Ranking nanobody variants against a betaproteobacterial chaperone ATPase

The most distinctive residue at this site was a histidine on a target helix, sitting beside a patch of methionines and leucines. The target was a sequence from a betaproteobacterial ATPase with chaperone activity, and the binder was a nanobody. Nothing here was measured in a lab; structures and binding effects alike were computed.

Target sequence: MSDEYQIEIPQSFMVLYVDPGRHKPNAPREVVASRYELCEDMADMLTEHARDMSFRLDMTEMDVLVRCLQGLKADAEAVTEKEAEWVIRRLAELLDWALPDFAVVE

Starting nanobody: QVQLVESGGGLVQAGGSLRLSCAASGFTAGLLIYAWFRRAPGKEREFVAAIHTVFEETFYTDSVKGRFTISRDHAKNTVSLQMNSLRPEDTAVYYCAAGRKVSPRDSDYDYWGQGTRVTVSA

In silico complex, binder last:
């Protein structure tokens, strides 16, 4: 029937789907959860290549994150600009890299 | 769920050029790598080139470096292989593949097209 576990959506992601001056999401929970799962999966899958690129190409952690952000923004069909910034912040967390100031928007 | 369709193959004289395209459709989010493989008559399928869709880093087998260029058009969700200075040895069926990591092994790719034939005459 239904799975015995639920997806907990972090507030940092939920705010991407709340309009200014509102307190409820602007999309159904199932839709927001689907987007969260996509973005979390993308961040996770990017970790191996990001780590390898930093080591192999002698790039700073920030340079790798900037290049990744540019790539995500270029593919607007896959993720929104706000989602791309969230993915980069999550990627930095997963890699234990310093959180980028440019990716966080209040 | 993902479909890959190659086009652009044909007959070309040695020294000539061809541009192959791979159109991706379906749920392609999370496919971070597009690659080209080829299978020459009587040989095993071999890696040619790959591109990481997010980092846009490119990879090539040694025999095509400097002659082939892989690129991606985000708007059309297509991956292209520009093949210049073609040689008879480049004659093969070319396949588009998609997966999650860069690899020279075809078993590491999840989705495949049906192939497009390239013939390079002397």
């Amino acid at each position: 029937m239904s799975d015995e576990y639920q997806i907990e959506i972090p507030q940092s992601f939920m705010v991407l789907y709340v309009d200014p001056g509102r307190h409820k999401p602007n999309a159904p929970r199932e839709v927001v959860a689907s987007r969260y799962e996509l973005c979390e999966d993308m961040a996770d899958m990017l970790t191996e290549h990001a780590r390898d690129m930093s080591f192999r190409l002698d790039m700073t952690e920030m340079d790798v994150l900037v290049r990744c952000l540019q790539g995500l923004k270029a593919d607007a069909e896959a993720v929104t600009e706000k989602e791309a910034e969230w993915v980069i912040r999550r990627l930095a967390e997963l890699l234990d890299w310093a959180l980028p100031d440019f990716a966080v928007v209040e | 769920q993902v479909q890959l369709v190659e086009s652009g193959g044909g007959l070309v004289q040695a020294g000539g050029s061809l541009r192959l395209s791979c159109a991706a459709s379906g749920f392609t989010a999370g496919l971070l790598i597009y690659a080209w493989f080829r299978r020459a008559p009587g040989k095993e399928r071999e890696f040619v080139a790959a591109i990481h869709t997010v980092f846009e880093e490119t990879f090539y087998t040694d025999s095509v470096k400097g002659r082939f260029t892989i690129s991606r058009d985000h708007a059309k969700n297509t991956v292209s292989l520009q093949m210049n200075s073609l040689r008879p040895e480049d004659t093969a069926v070319y396949y588009c593949a998609a997966g999650r990591k860069v690899s020279p092994r075809d078993s590491d790719y999840d989705y495949w097209g049906q192939g497009t034939r390239v013939t390079v005459s002397a």

Numbering runs sequentially along each chain and follows no antibody scheme. Each mutant was made from, and compared with, the best design at that point, which I call the baseline.

H52->Y changed a CDR2 histidine that rested against that target histidine, H49. With tyrosine introduced, binding was predicted to weaken sharply. The mutant had no reliable placement on the target, so I can only infer that the larger ring suited the space beside H49 poorly.

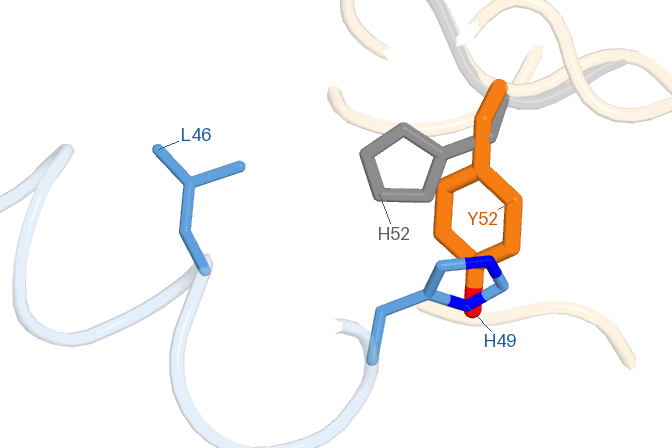
H52->Y overlaid on the baseline pose, with the old side chain gray, the new one orange and target L46 and H49 blue. Only one of the repeated predictions is pictured each time, with dashes for its possible hydrogen bonds; the text goes by what most predictions agree on, which may be fewer bonds.

V54->Q replaced a CDR2 valine nestled among target L46, C68, G71 and L72. My reading of the prediction was that glutamine weakened binding greatly. No dependable complex emerged, perhaps because a long polar side chain had to shed water to enter a greasy hollow.

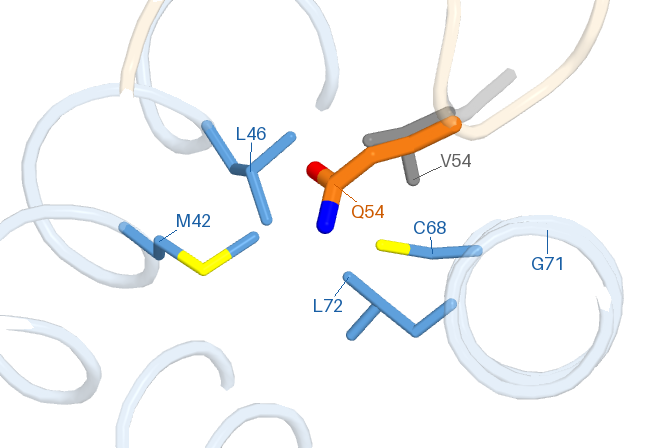
V54->Q overlaid on the baseline pose, with target L46, C68, G71 and L72.

L32->I altered a CDR1 leucine that lay against target M45 and L46. With isoleucine in place, the nanobody was expected to bind far worse. Its position on the target was uncertain. The two residues are isomers, so shape was the likely issue: isoleucine branches next to the backbone and puts less bulk at its tip.

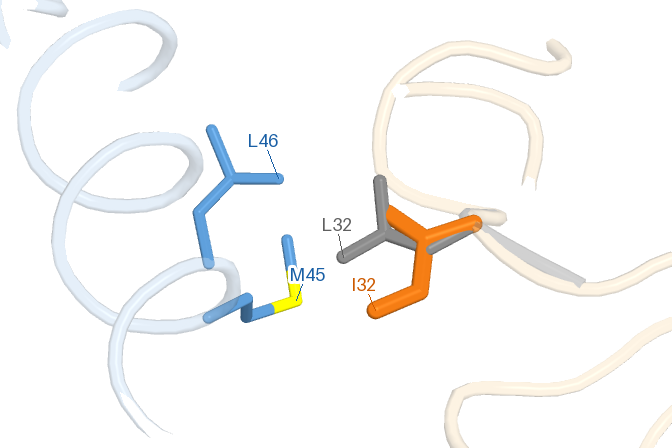
L32->I overlaid on the baseline pose, with target M45 and L46.

F55->L swapped out the CDR2 phenylalanine surrounded by target L46, H49, A50, M53, V64 and C68. Once leucine went in, predicted binding fell steeply, and no trustworthy arrangement remained. Leucine is hydrophobic too, but it probably could not fill a pocket that took a broad, flat ring.

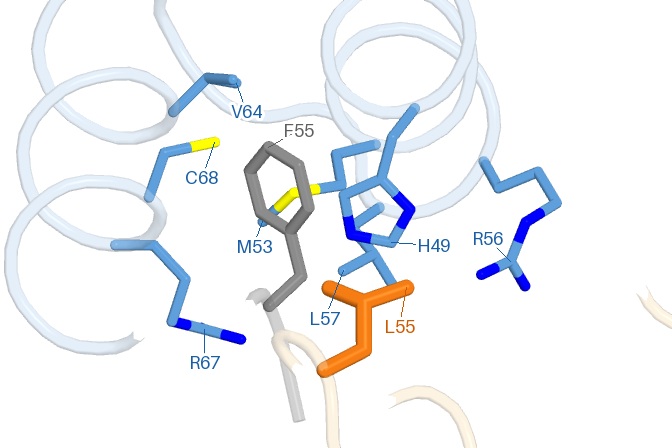
F55->L with target H49, M53, V64 and C68.

E57->R replaced a CDR2 glutamate that hydrogen-bonded to target H49 and formed a salt bridge with target R56. I took the calculation to mean much weaker binding. The new contacts could not be established, but a positive charge facing R56 would presumably have turned attraction into repulsion.

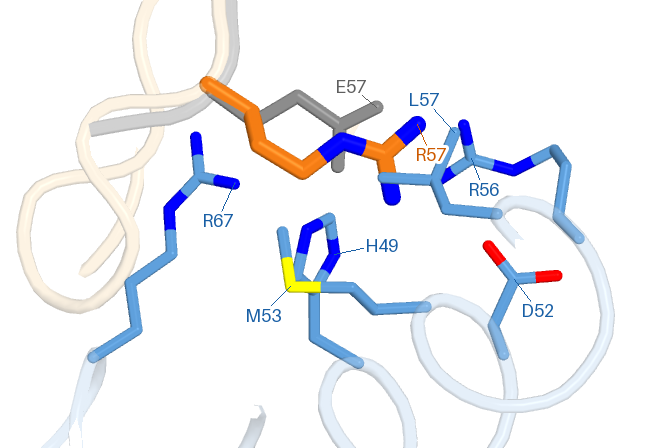
E57->R overlaid on the baseline pose, with target H49, D52, M53 and R56.

V54->S returned to the valine that touched target L46, C68, G71 and L72. Carrying serine, the nanobody was modelled as a far poorer binder, with no settled position. Serine is small and polar, so it likely left the hollow underfilled and gave the leucines little to lean on.

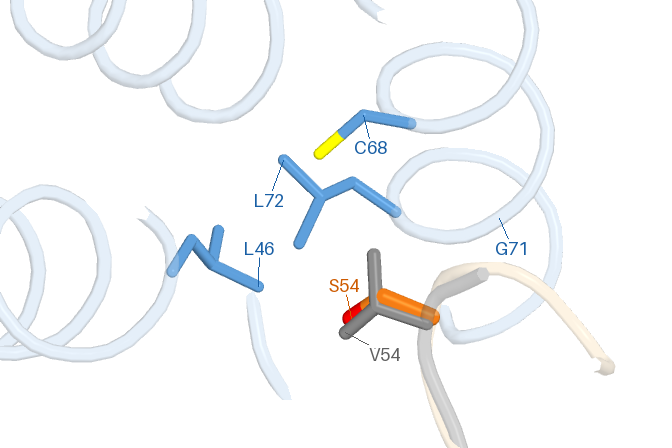
V54->S overlaid on the baseline pose, with target L46, C68, G71 and L72.

V54->N put asparagine where that valine met target L46, C68, G71 and L72. When it was introduced, computed binding dropped heavily, and the docking was again unreliable. Polar side chains of different lengths had now fared alike, which suggested that polarity mattered more here than size.

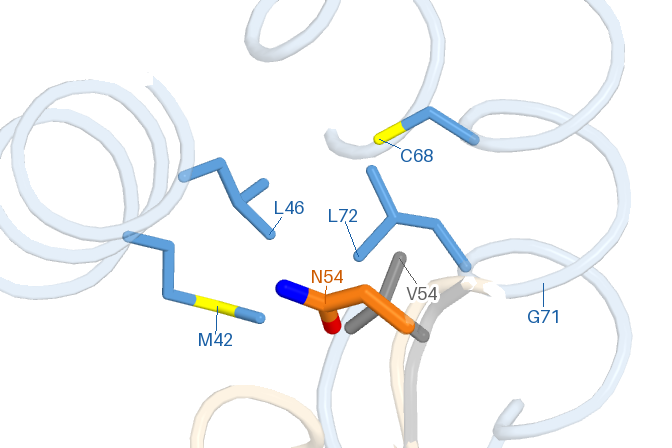
V54->N overlaid on the baseline pose, with target M42, L46, C68 and L72.

E57->D shortened the glutamate paired with target H49 and R56 by one carbon. My takeaway was a large predicted loss of binding. The model gave no firm contacts, but the charge was unchanged, so I suspect aspartate lacked the reach to engage both partners.

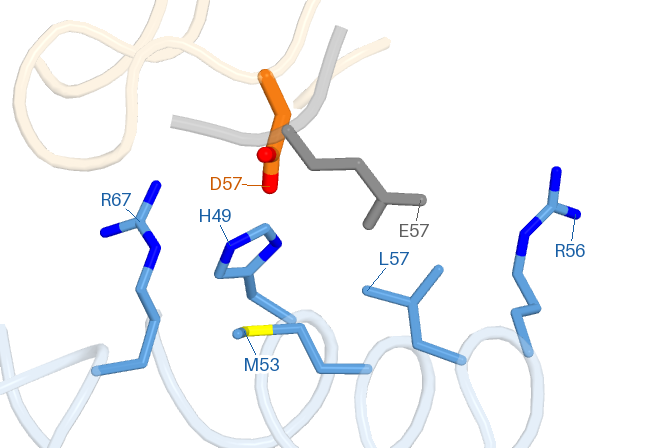
E57->D with target H49, M53 and R56.

E57->Y set an aromatic ring where the glutamate had engaged target H49 and R56. With tyrosine there, the nanobody was predicted to bind much less well and could not be placed with confidence. Tyrosine can form hydrogen bonds, but it probably could not stand in for a carboxylate opposite arginine.

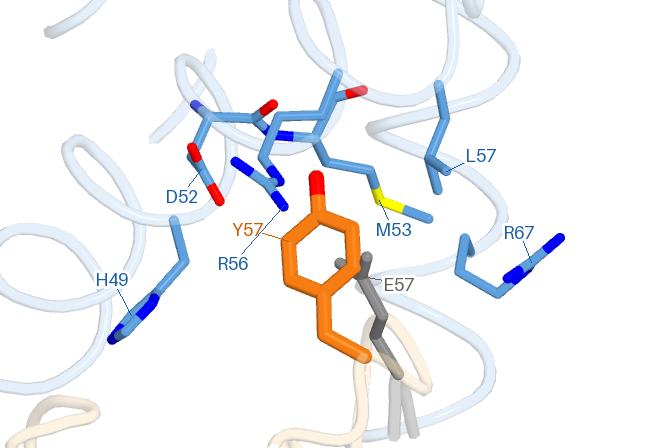
E57->Y with target H49, D52, M53 and R56.

F55->W enlarged the ring that sat among target L46, H49, A50, M53, V64 and C68. Introducing tryptophan weakened modelled binding by a wide margin and left the complex poorly defined. Taken with the leucine result, this suggested a pocket particular about size and shape.

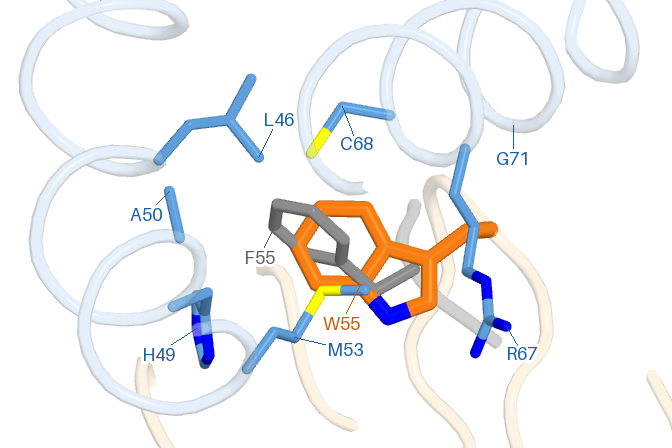
F55->W with target L46, H49, A50, M53 and C68.

L32->F put a ring in place of the leucine touching target M45 and L46. As I read the prediction, this strengthened binding. F32 kept both contacts and also reached target M42. Flexible methionine side chains settle well against aromatic faces, and phenylalanine extends outward without isoleucine's early branch, which may explain the difference. This mutant became the baseline.

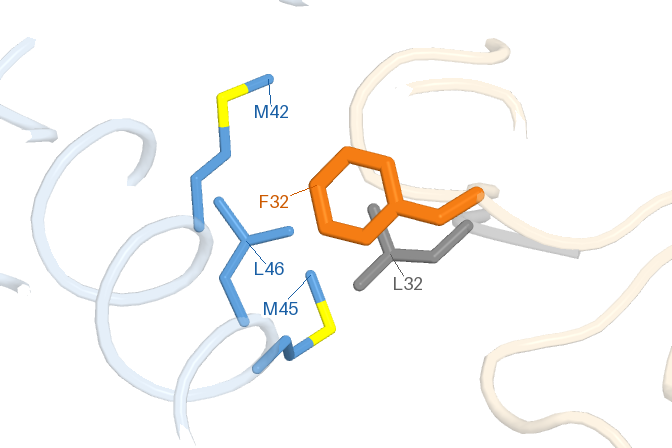
L32->F with target M42, M45 and L46.

F32->P replaced the new phenylalanine, which spanned target M42, M45 and L46. With proline in place, expected binding was far worse, and no credible binding geometry was found. Proline likely lost the reach across that patch and may also have bent CDR1. F32 stayed.

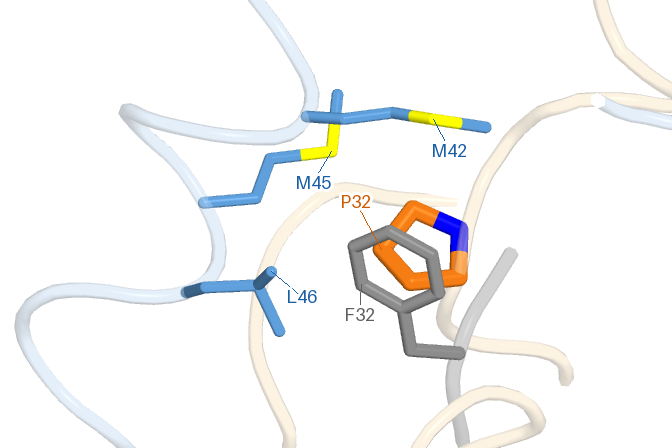
F32->P with target M42, M45 and L46.

R100->Y changed a CDR3 arginine that leaned on target M45. When tyrosine was introduced, predicted binding weakened severely, and the nanobody's placement became doubtful. The contacts did not explain this, since tyrosine ordinarily pairs well with methionine.

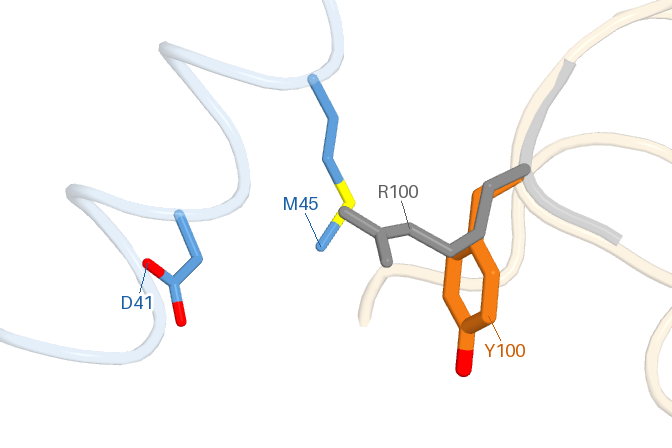
R100->Y with target D41 and M45.

G30->L added a side chain to a CDR1 glycine that only grazed target M42 and M45. My reading was that leucine improved predicted binding. L30 lay against target L38, D41, M42 and M45, while binder V54 lost its contact with target G71. Covering more of this largely hydrophobic helix face probably outweighed that loss. The baseline now carried both L30 and F32.

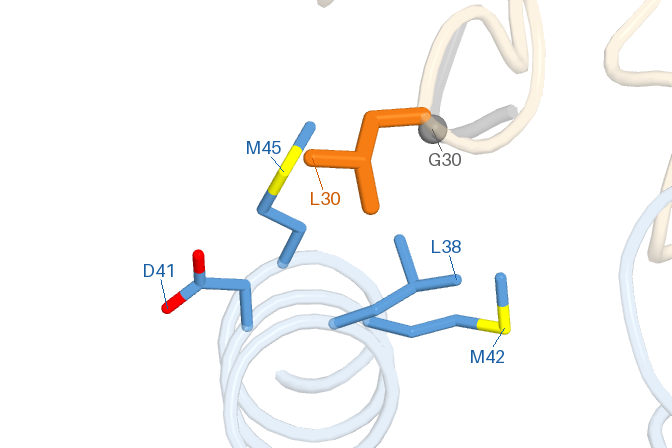
G30->L with target L38, D41, M42 and M45.

F55->Y added a hydroxyl to the ring enclosed by target L46, H49, A50, M53, V64 and C68; in this baseline, F55 also made a backbone hydrogen bond with target R67. With tyrosine in place, the nanobody was computed to bind far worse and had no convincing pose. The pocket apparently offered neither room nor a suitable partner for the hydroxyl.

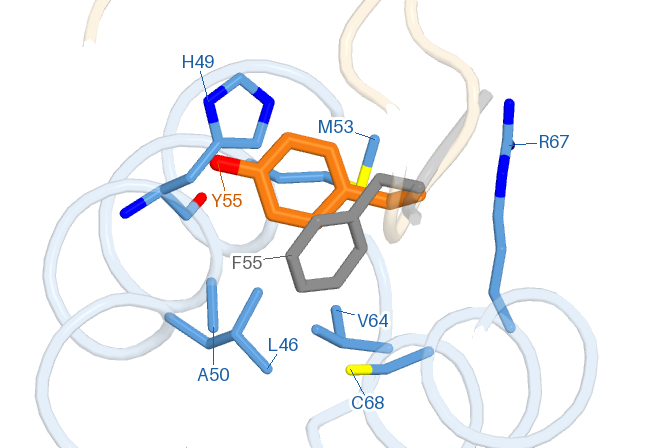
F55->Y overlaid on the baseline pose, with target A50, M53, V64, R67 and C68.

H52->Y was then made on the baseline carrying L30 and F32, where binder H52 still rested on target H49. Introducing it lowered predicted binding a great deal. This time Y52 could be seen touching H49, but binder F55 lost its contact with target A50. The bigger ring may have nudged F55 within its pocket, which would also fit the earlier result for this substitution.

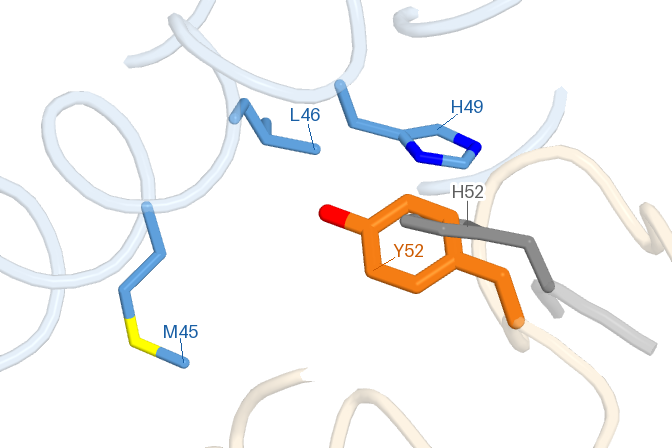
H52->Y with target M45, L46 and H49.

The best design overall was the starting nanobody plus L32->F and G30->L. It ranked far above the start in predicted binding, and its modelled interface was moderately confident.

Final nanobody: QVQLVESGGGLVQAGGSLRLSCAASGFTALLFIYAWFRRAPGKEREFVAAIHTVFEETFYTDSVKGRFTISRDHAKNTVSLQMNSLRPEDTAVYYCAAGRKVSPRDSDYDYWGQGTRVTVSA

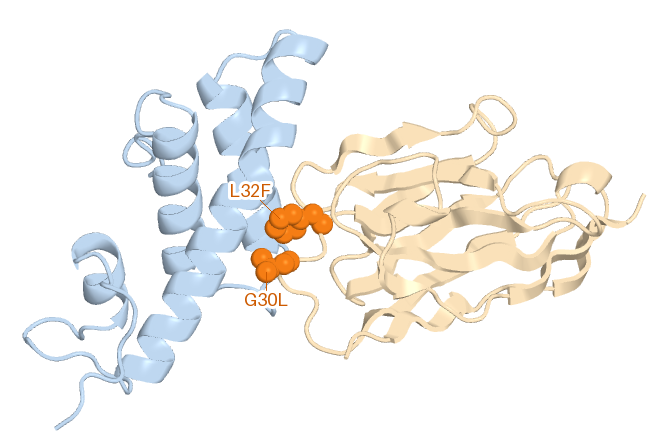
The whole final complex, with the target pale blue, the nanobody pale orange and the L30 and F32 side chains as orange spheres.

For this target, the predictions favored hydrophobic side chains with some reach in CDR1: leucine at binder position 30 and phenylalanine at 32, together covering target L38, M42, M45 and L46. In CDR2 they favored a close fit, with nonpolar valine at 54 between target L46, C68 and L72, phenylalanine at 55 in the adjoining pocket, and histidine at 52 against target H49. Position 57 appeared to need both the charge and the length of glutamate to engage target H49 and R56. Arginine was preferred to tyrosine at binder position 100, for unclear reasons. Binder A29, F59, R72 and H74 also touched the target, including a salt bridge from R72 to target D75, but were never varied.

The predictions argued against polar residues at 54, isoleucine or proline at 32, tyrosine at 52, and shortening the acid or removing or reversing its charge at 57. At 55 they disfavored even leucine, tyrosine and tryptophan. The predicted gains came from extending CDR1 over the methionine-rich helix face while leaving the CDR2 residues as they were.